The target is a DOMON-like domain-containing protein from Bdellovibrio, possibly a single domain of it.

Target sequence: MNLLQPFVRTPLTEQFKISSDLQRVSSEKIEITFQFSGPLHKIQWPDPLIIESRQDELWKTTCLEAFLGAGSEPKDSYIEINCSPNGNWNAYSFSSYREGMTPSAHITVRLKEKSIQDQNAVFKIELHSTQAIATACIGLTAVTEFTDGEKAYWALRHPKSTADFHDKNGWKT

Starting binder, a 75-residue minibinder: LRKGLEPDEFDFVPVTFVVGGVTINATLIVNLEGRASADLKWPPEIKRSKALEIEVRRELRSLADKAIRELRALQ

In silico complex, binder last:
Amino acid sequence: MNLLQPFVRTPLTEQFKISSDLQRVSSEKIEITFQFSGPLHKIQWPDPLIIESRQDELWKTTCLEAFLGAGSEPKDSYIEINCSPNGNWNAYSFSSYREGMTPSAHITVRLKEKSIQDQNAVFKIELHSTQAIATACIGLTAVTEFTDGEKAYWALRHPKSTADFHDKNGWKT
Amino acid sequence: LRKGLEPDEFDFVPVTFVVGGVTINATLIVNLEGRASADLKWPPEIKRSKALEIEVRRELRSLADKAIRELRALQ
Repeated sequence: MNLLQPFVRTPLTEQFKISSDLQRVSSEKIEITFQFSGPLHKIQWPDPLIIESRQDELWKTTCLEAFLGAGSEPKDSYIEINCSPNGNWNAYSFSSYREGMTPSAHITVRLKEKSIQDQNAVFKIELHSTQAIATACIGLTAVTEFTDGEKAYWALRHPKSTADFHDKNGWKT
Repeated sequence: LRKGLEPDEFDFVPVTFVVGGVTINATLIVNLEGRASADLKWPPEIKRSKALEIEVRRELRSLADKAIRELRALQ
């Protein structure tokens, strides 16, 4: 489990710890776990839906994310996945740093397990692909929207003076 | 579509339907355990409203339930 750092430390973000880990199950299947500790009632959890679906702009509310690639250079292609705590999801391919964003035709994302209690939450996300997924370089991130409307941006590292999850200098190799 | 699926293995079911004069294309992602989600890409020319999104999701849920029943019957 890797501890995620908030981009800005505030009295609110100091009440929480968010950790994440990625485990390869096979060349086509990956499991990502997020674990939260703190006063979870202060997080705005997206409402449950009668069916989950691919949806754009999930990062505008509380959102769990991962970035996957074979290389760590700005020119290298990569995948971004998003999973809402309500099970809505997306996967995008990028041809290079923030360029060529298109929906991935090969990856689906599923919220396999969800547990939210007073002081602890666990989310297990399963990625399925029709092609092999490269995981030599990995970003693990989250967006938290709090009930007061504030947002926090959590990542393994924050290499810039702005929150930028796409910056591969913030990823793990 | 397939016989011999493991319980947690997904089958992909393309669907097309109309809600409020809007044609929706989606792929249902279902398994024998009764889990369902959808790969839905909104047509860019469509103005989205909360009411439209609710009705689209209701139709997707109904179609997913049918697909799960049919998948189970094939085994």

The site combines a target loop, L49 to Q55, with strand residues including W89, T108 and R110. The binder's third strand pairs with the loop's backbone, and its second helix lies against target I50 and I51. All structures and binding effects here come from computation, not experiment. Each mutant is compared with the incumbent, the best design so far.

## Mutant 1

What does K41S do in a binder loop?

Prediction: Binding is expected to stay about the same. Binder K41 packs against target R54, placing two positive charges together. Serine makes no lasting contact, so relief from repulsion may offset the lost packing.

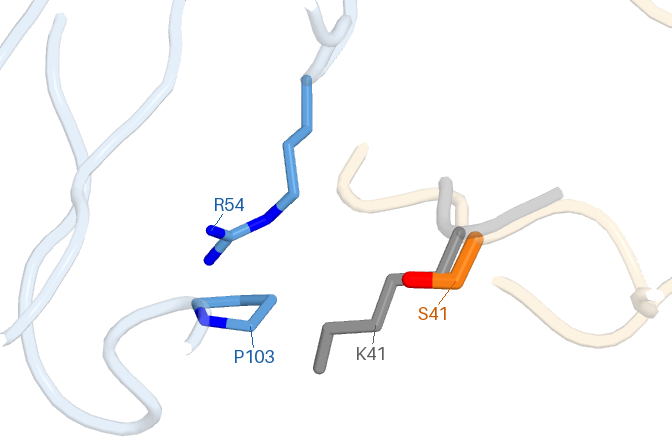
K41S near target R54 and P103, with the old side chain gray, the new one orange and target residues blue. Here and below, any dashes link polar atoms that lie close in one sampled model; a bond that most other predictions lack is treated as absent in the text.

## Mutant 2

Does R35K, on the binder's third strand, matter?

Prediction: Little change in binding is predicted. The arginine hydrogen-bonds to the backbone of target K112 but sits near the like-charged R110. Lysine only grazes both, perhaps shedding a favorable and an unfavorable contact together.

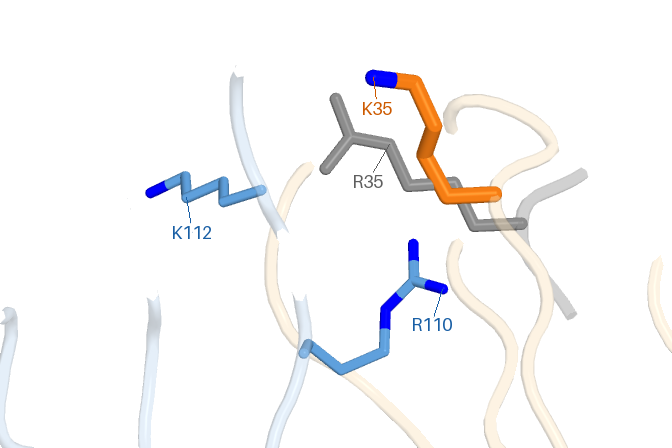
R35K beside target R110 and K112.

## Mutant 3

How does F10Y/S37I/A38Q, spanning a loop and the third strand, fare?

Prediction: It is predicted to impair binding. The binder adopts a different pose: position 10 moves from target R110 to H128, and position 37 from E52 to T108 and H128. Binder A38's backbone hydrogen bonds to target E52 and R54 vanish, with glutamine just brushing W89. Lost strand pairing is a plausible cause, though no single substitution can be blamed.

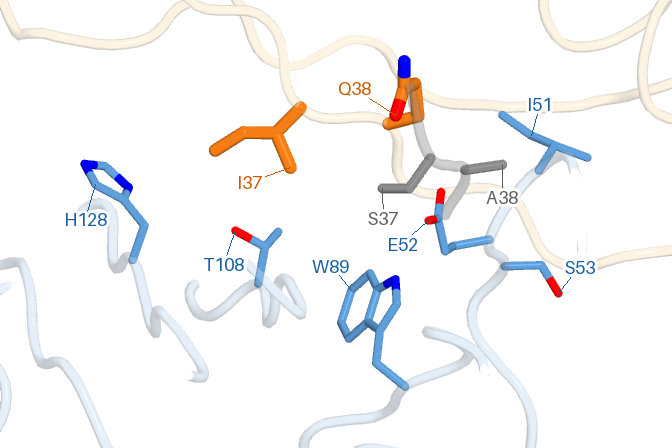
A38Q and S37I among target I51, E52, S53, W89, T108 and H128.

## Mutant 4

What follows from K41V in the binder loop?

Prediction: Valine is predicted to improve binding. It packs against target R54 and P103 without lysine's charge, and binder R35 also loses its close approach to target R110. Since serine brings no gain, removing the charge seems to help only when packing is kept. This mutant becomes the incumbent.

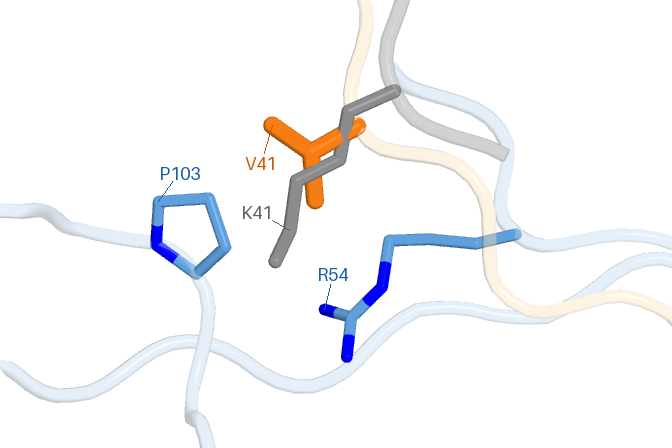
K41V beside target R54 and P103.

## Mutant 5

What is the effect of D39I on the third strand?

Prediction: The substitution is predicted to impair binding severely. Binder D39 forms a salt bridge with target R54 and rests against W89; isoleucine keeps only packing with R54. Binder F10, I29 and A38 also lose packing contacts, suggesting that the charge pair helps seat the whole binder.

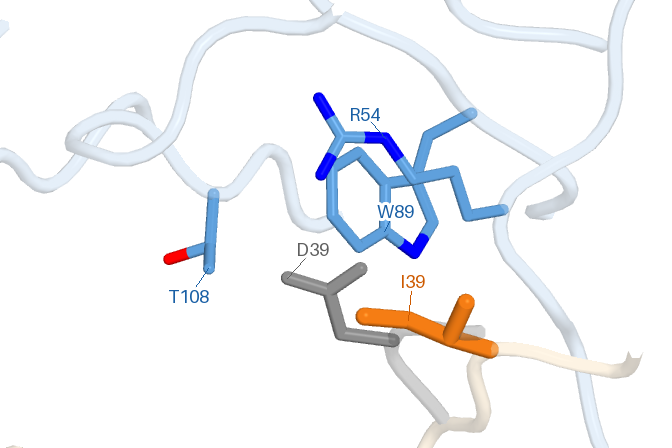
D39I with target R54, W89 and T108.

## Mutant 6

What about D8E/I29N/A38T, in a loop and two strands?

Prediction: Together they are predicted to impair binding greatly. Binder position 8 loses a faint contact with target K112, and N29 keeps isoleucine's contact with target R110 but not T108. Binder T38 preserves the strand pairing and adds contacts, including with target I51 and W89, while binder S37 loses its hydrogen bond to W89. Added contacts evidently guarantee nothing, and the individual effects cannot be separated.

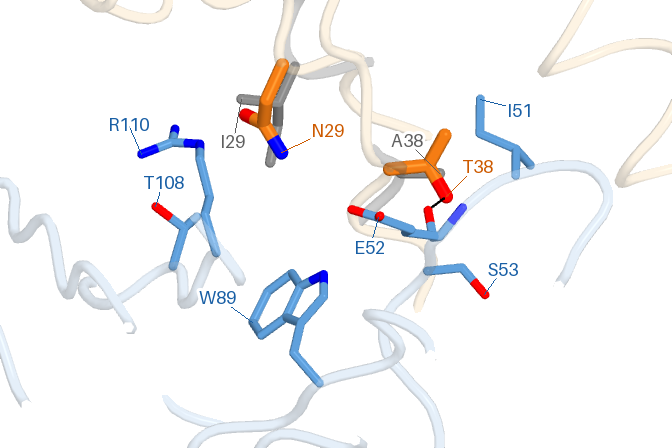
A38T and I29N with target I51, E52, S53, W89, T108 and R110.

## Mutant 7

How does the second helix respond to R61K?

Prediction: Modelled binding is essentially unchanged. Lysine lacks arginine's hydrogen bond to the backbone of target I50 but still packs against I50 and I51, so that bond appears dispensable.

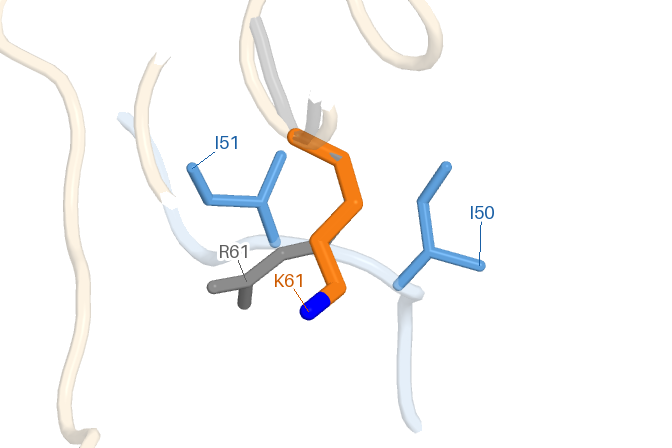
R61K against target I50 and I51.

## Mutant 8

What happens with R35I on the third strand?

Prediction: This is predicted to impair binding sharply. In the incumbent, binder R35 forms a salt bridge with target E52 and a hydrogen bond to the L111 backbone. Isoleucine trades both for packing against target R110. Given the earlier tolerance of lysine, the position probably needs a long, positive side chain.

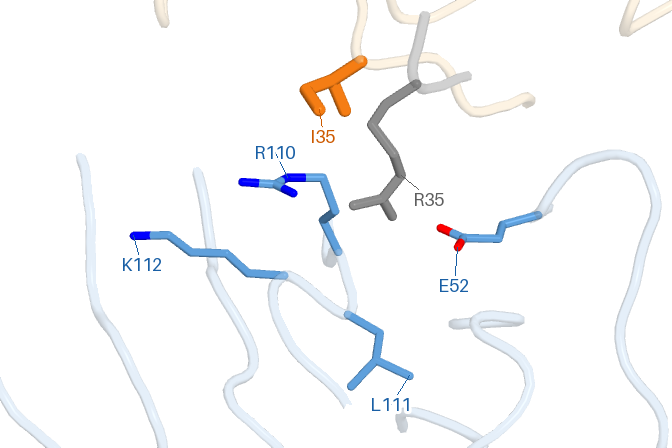
R35I amid target E52, R110, L111 and K112.

## Mutant 9

Where does R61L leave the second helix?

Prediction: Leucine is predicted to impair binding. It touches target I50 but loses I51 and the backbone hydrogen bond. Lysine also lacks that bond, so shorter reach or lost charge is the likelier cause.

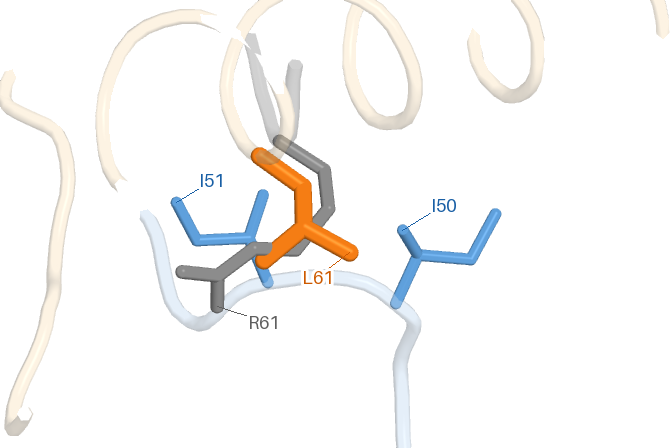
R61L beside target I50 and I51.

## Mutant 10

Does L60F, on the same helix, make a difference?

Prediction: Binding is predicted to hold roughly steady. Both side chains pack against target I51. The larger ring fits, but binder R61 loses its own contact with I51, which may cancel any gain.

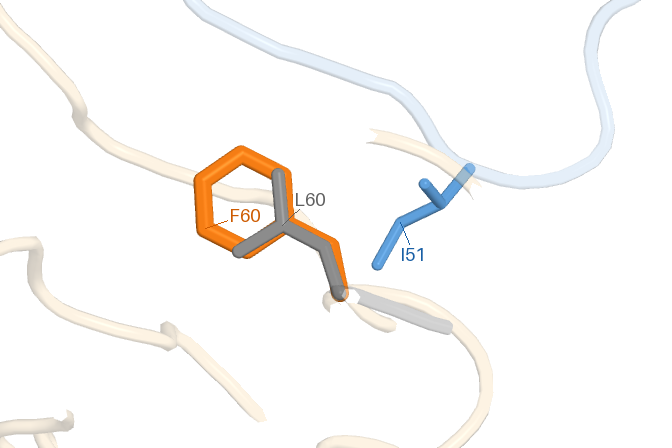
L60F against target I51.

## Mutant 11

What comes of F10Y/F12M/D39A, in a loop and the first and third strands?

Prediction: The combination is predicted to impair binding severely. The mutant cannot be placed reliably on the target, so its contacts are unknown. In the incumbent, binder F10, F12 and D39 meet target R110, H128 and R54, respectively. Losing the D39 salt bridge would echo D39I, but the other substitutions may contribute.

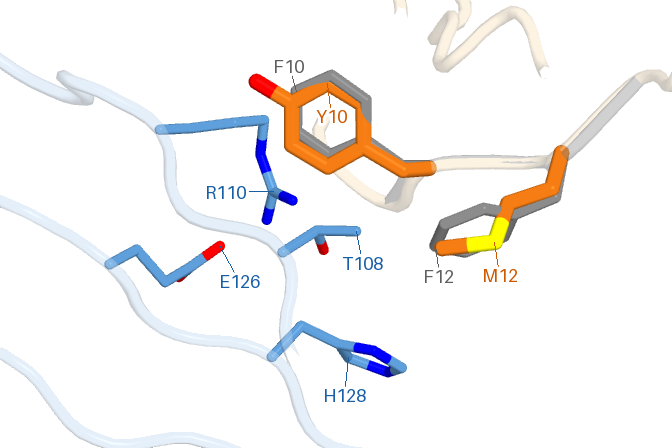
F10Y and F12M, laid onto the earlier design's pose, with target T108, R110, E126 and H128.

## Mutant 12

How does L40E, just past the third strand, affect binding?

Prediction: Glutamate is predicted to impair binding greatly. Like leucine, it only skims target R54, forming no salt bridge, while binder V41 loses its packing against target R54 and P103. The leucine may support the shape of its own loop.

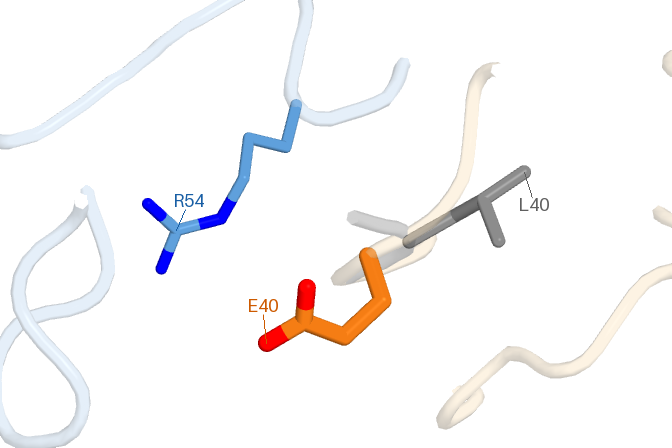
L40E near target R54.

## Mutant 13

What does R61W do on the second helix?

Prediction: Tryptophan is predicted to impair binding heavily. It packs against target I50 and I51 without the backbone hydrogen bond, just as lysine does, so contacts alone do not explain the result. Across the variants, position 61 seems to prefer a long, flexible, positive side chain.

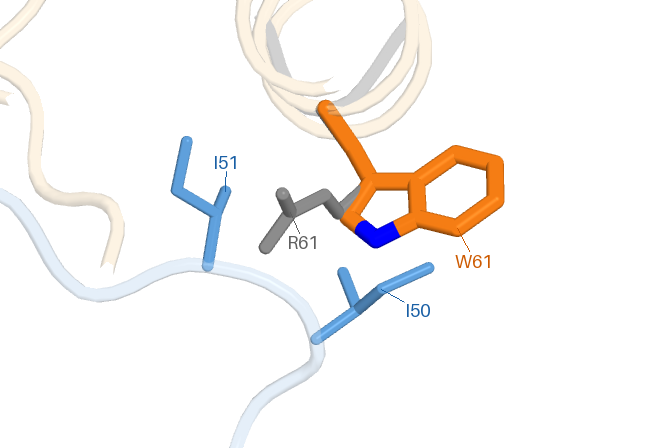
R61W against target I50 and I51.

## Mutant 14

Is the first strand sensitive to F12Y?

Prediction: No appreciable change in binding is expected. Phenylalanine packs against target H128, whereas tyrosine hydrogen-bonds to T108, R110 and H128. These bonds may merely repay the cost of stripping water from the polar groups.

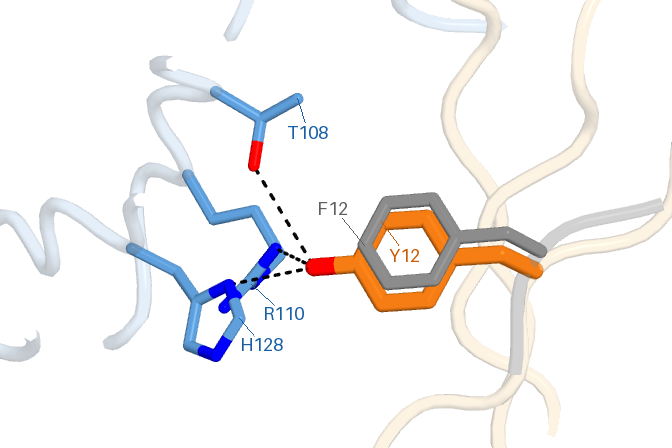
F12Y with target T108, R110 and H128.

## Mutant 15

What results from R48K in the first helix?

Prediction: The swap is predicted to improve binding. Neither side chain has a persistent target contact, so the effect seems indirect. Binder W42 gains hydrogen bonds to target S53 and the R54 backbone, although binder A38 and V41 lose packing and binder R35 again nears target R110. The new incumbent carries K41V/R48K.

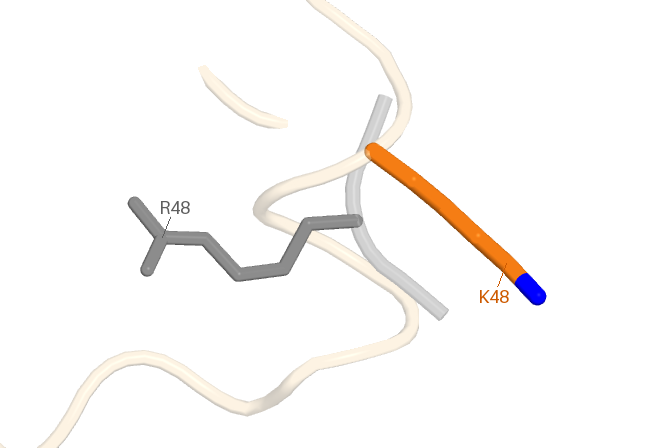
R48K, with the old binder laid onto the new pose and no target residue close enough to draw.

## Mutant 16

How does L1M/F10L/E53D, at the N-terminus, in a loop and in the second helix, compare?

Prediction: The trio is predicted to improve binding. Binder position 1 stays clear of the target, position 53 loses a glancing contact with target Q55, and position 10 shifts from target R110 to H128. Binder D8 gains a salt bridge with target K29, and binder I29 reaches target W89. These new contacts may explain the gain, but no substitution is isolated. All three join the incumbent.

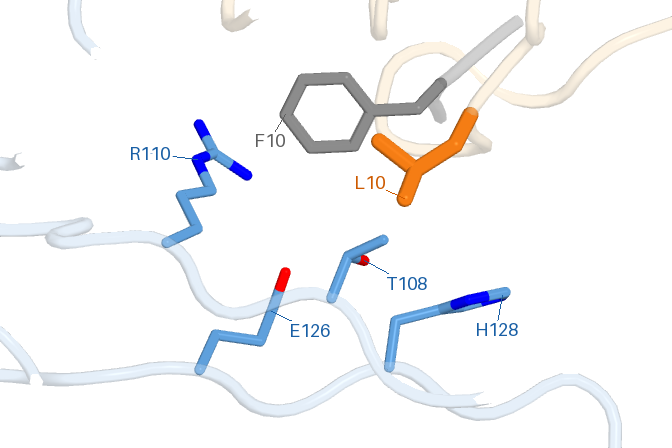
F10L with target T108, R110, E126 and H128.

## Mutant 17

What does L40Q do in the loop after the third strand?

Prediction: Glutamine is predicted to impair binding. Leucine's light contacts with target S53 and R54 disappear, as do binder R35's salt bridge with target E52 and binder W42's contacts with target S53. Neutral glutamine and charged glutamate both fare badly, suggesting that a hydrophobic residue here positions its neighbors.

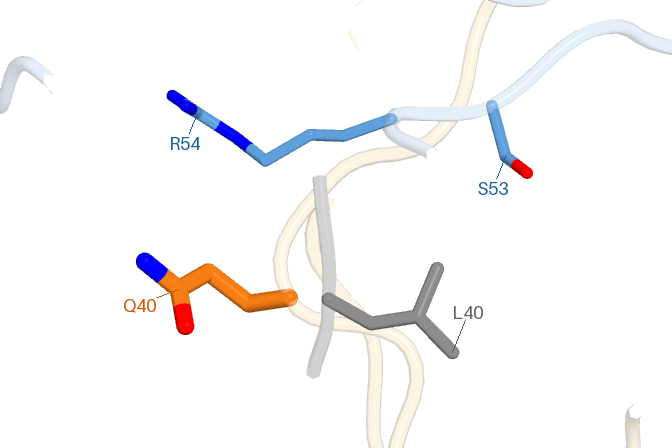
L40Q near target S53 and R54.

## What this target wants

The best design carries L1M/F10L/K41V/R48K/E53D. It is predicted to bind far better than the start, with a confidently modelled interface.

Final sequence: MRKGLEPDELDFVPVTFVVGGVTINATLIVNLEGRASADLVWPPEIKKSKALDIEVRRELRSLADKAIRELRALQ

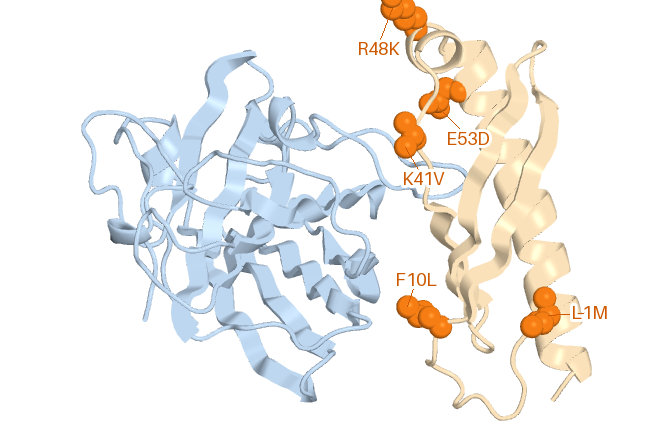
The final complex, with the target pale blue, the binder pale orange and side chains that differ from the start as orange spheres.

The predictions favor a binder strand that pairs through A38 with the backbone of target E52 and R54, flanked by complementary charges: binder D39 for target R54, and a long, positive residue at binder 35 near target E52. Binder S37 and W42 add hydrogen bonds along this loop, while binder D8, L10 and I29 reach target K29, H128 and W89/T108, respectively.

On the binder's helix, R57 hydrogen-bonds to target I51, S53, Q55 and N88, though it is never varied. Target I50 and I51 suit leucine or phenylalanine at binder 60 and arginine or lysine at 61. In the binder's loop, the predictions favor leucine at 40 and valine at 41. They argue against isoleucine in place of the charges at binder 35 or 39, polar residues at 40, and leucine or tryptophan at 61.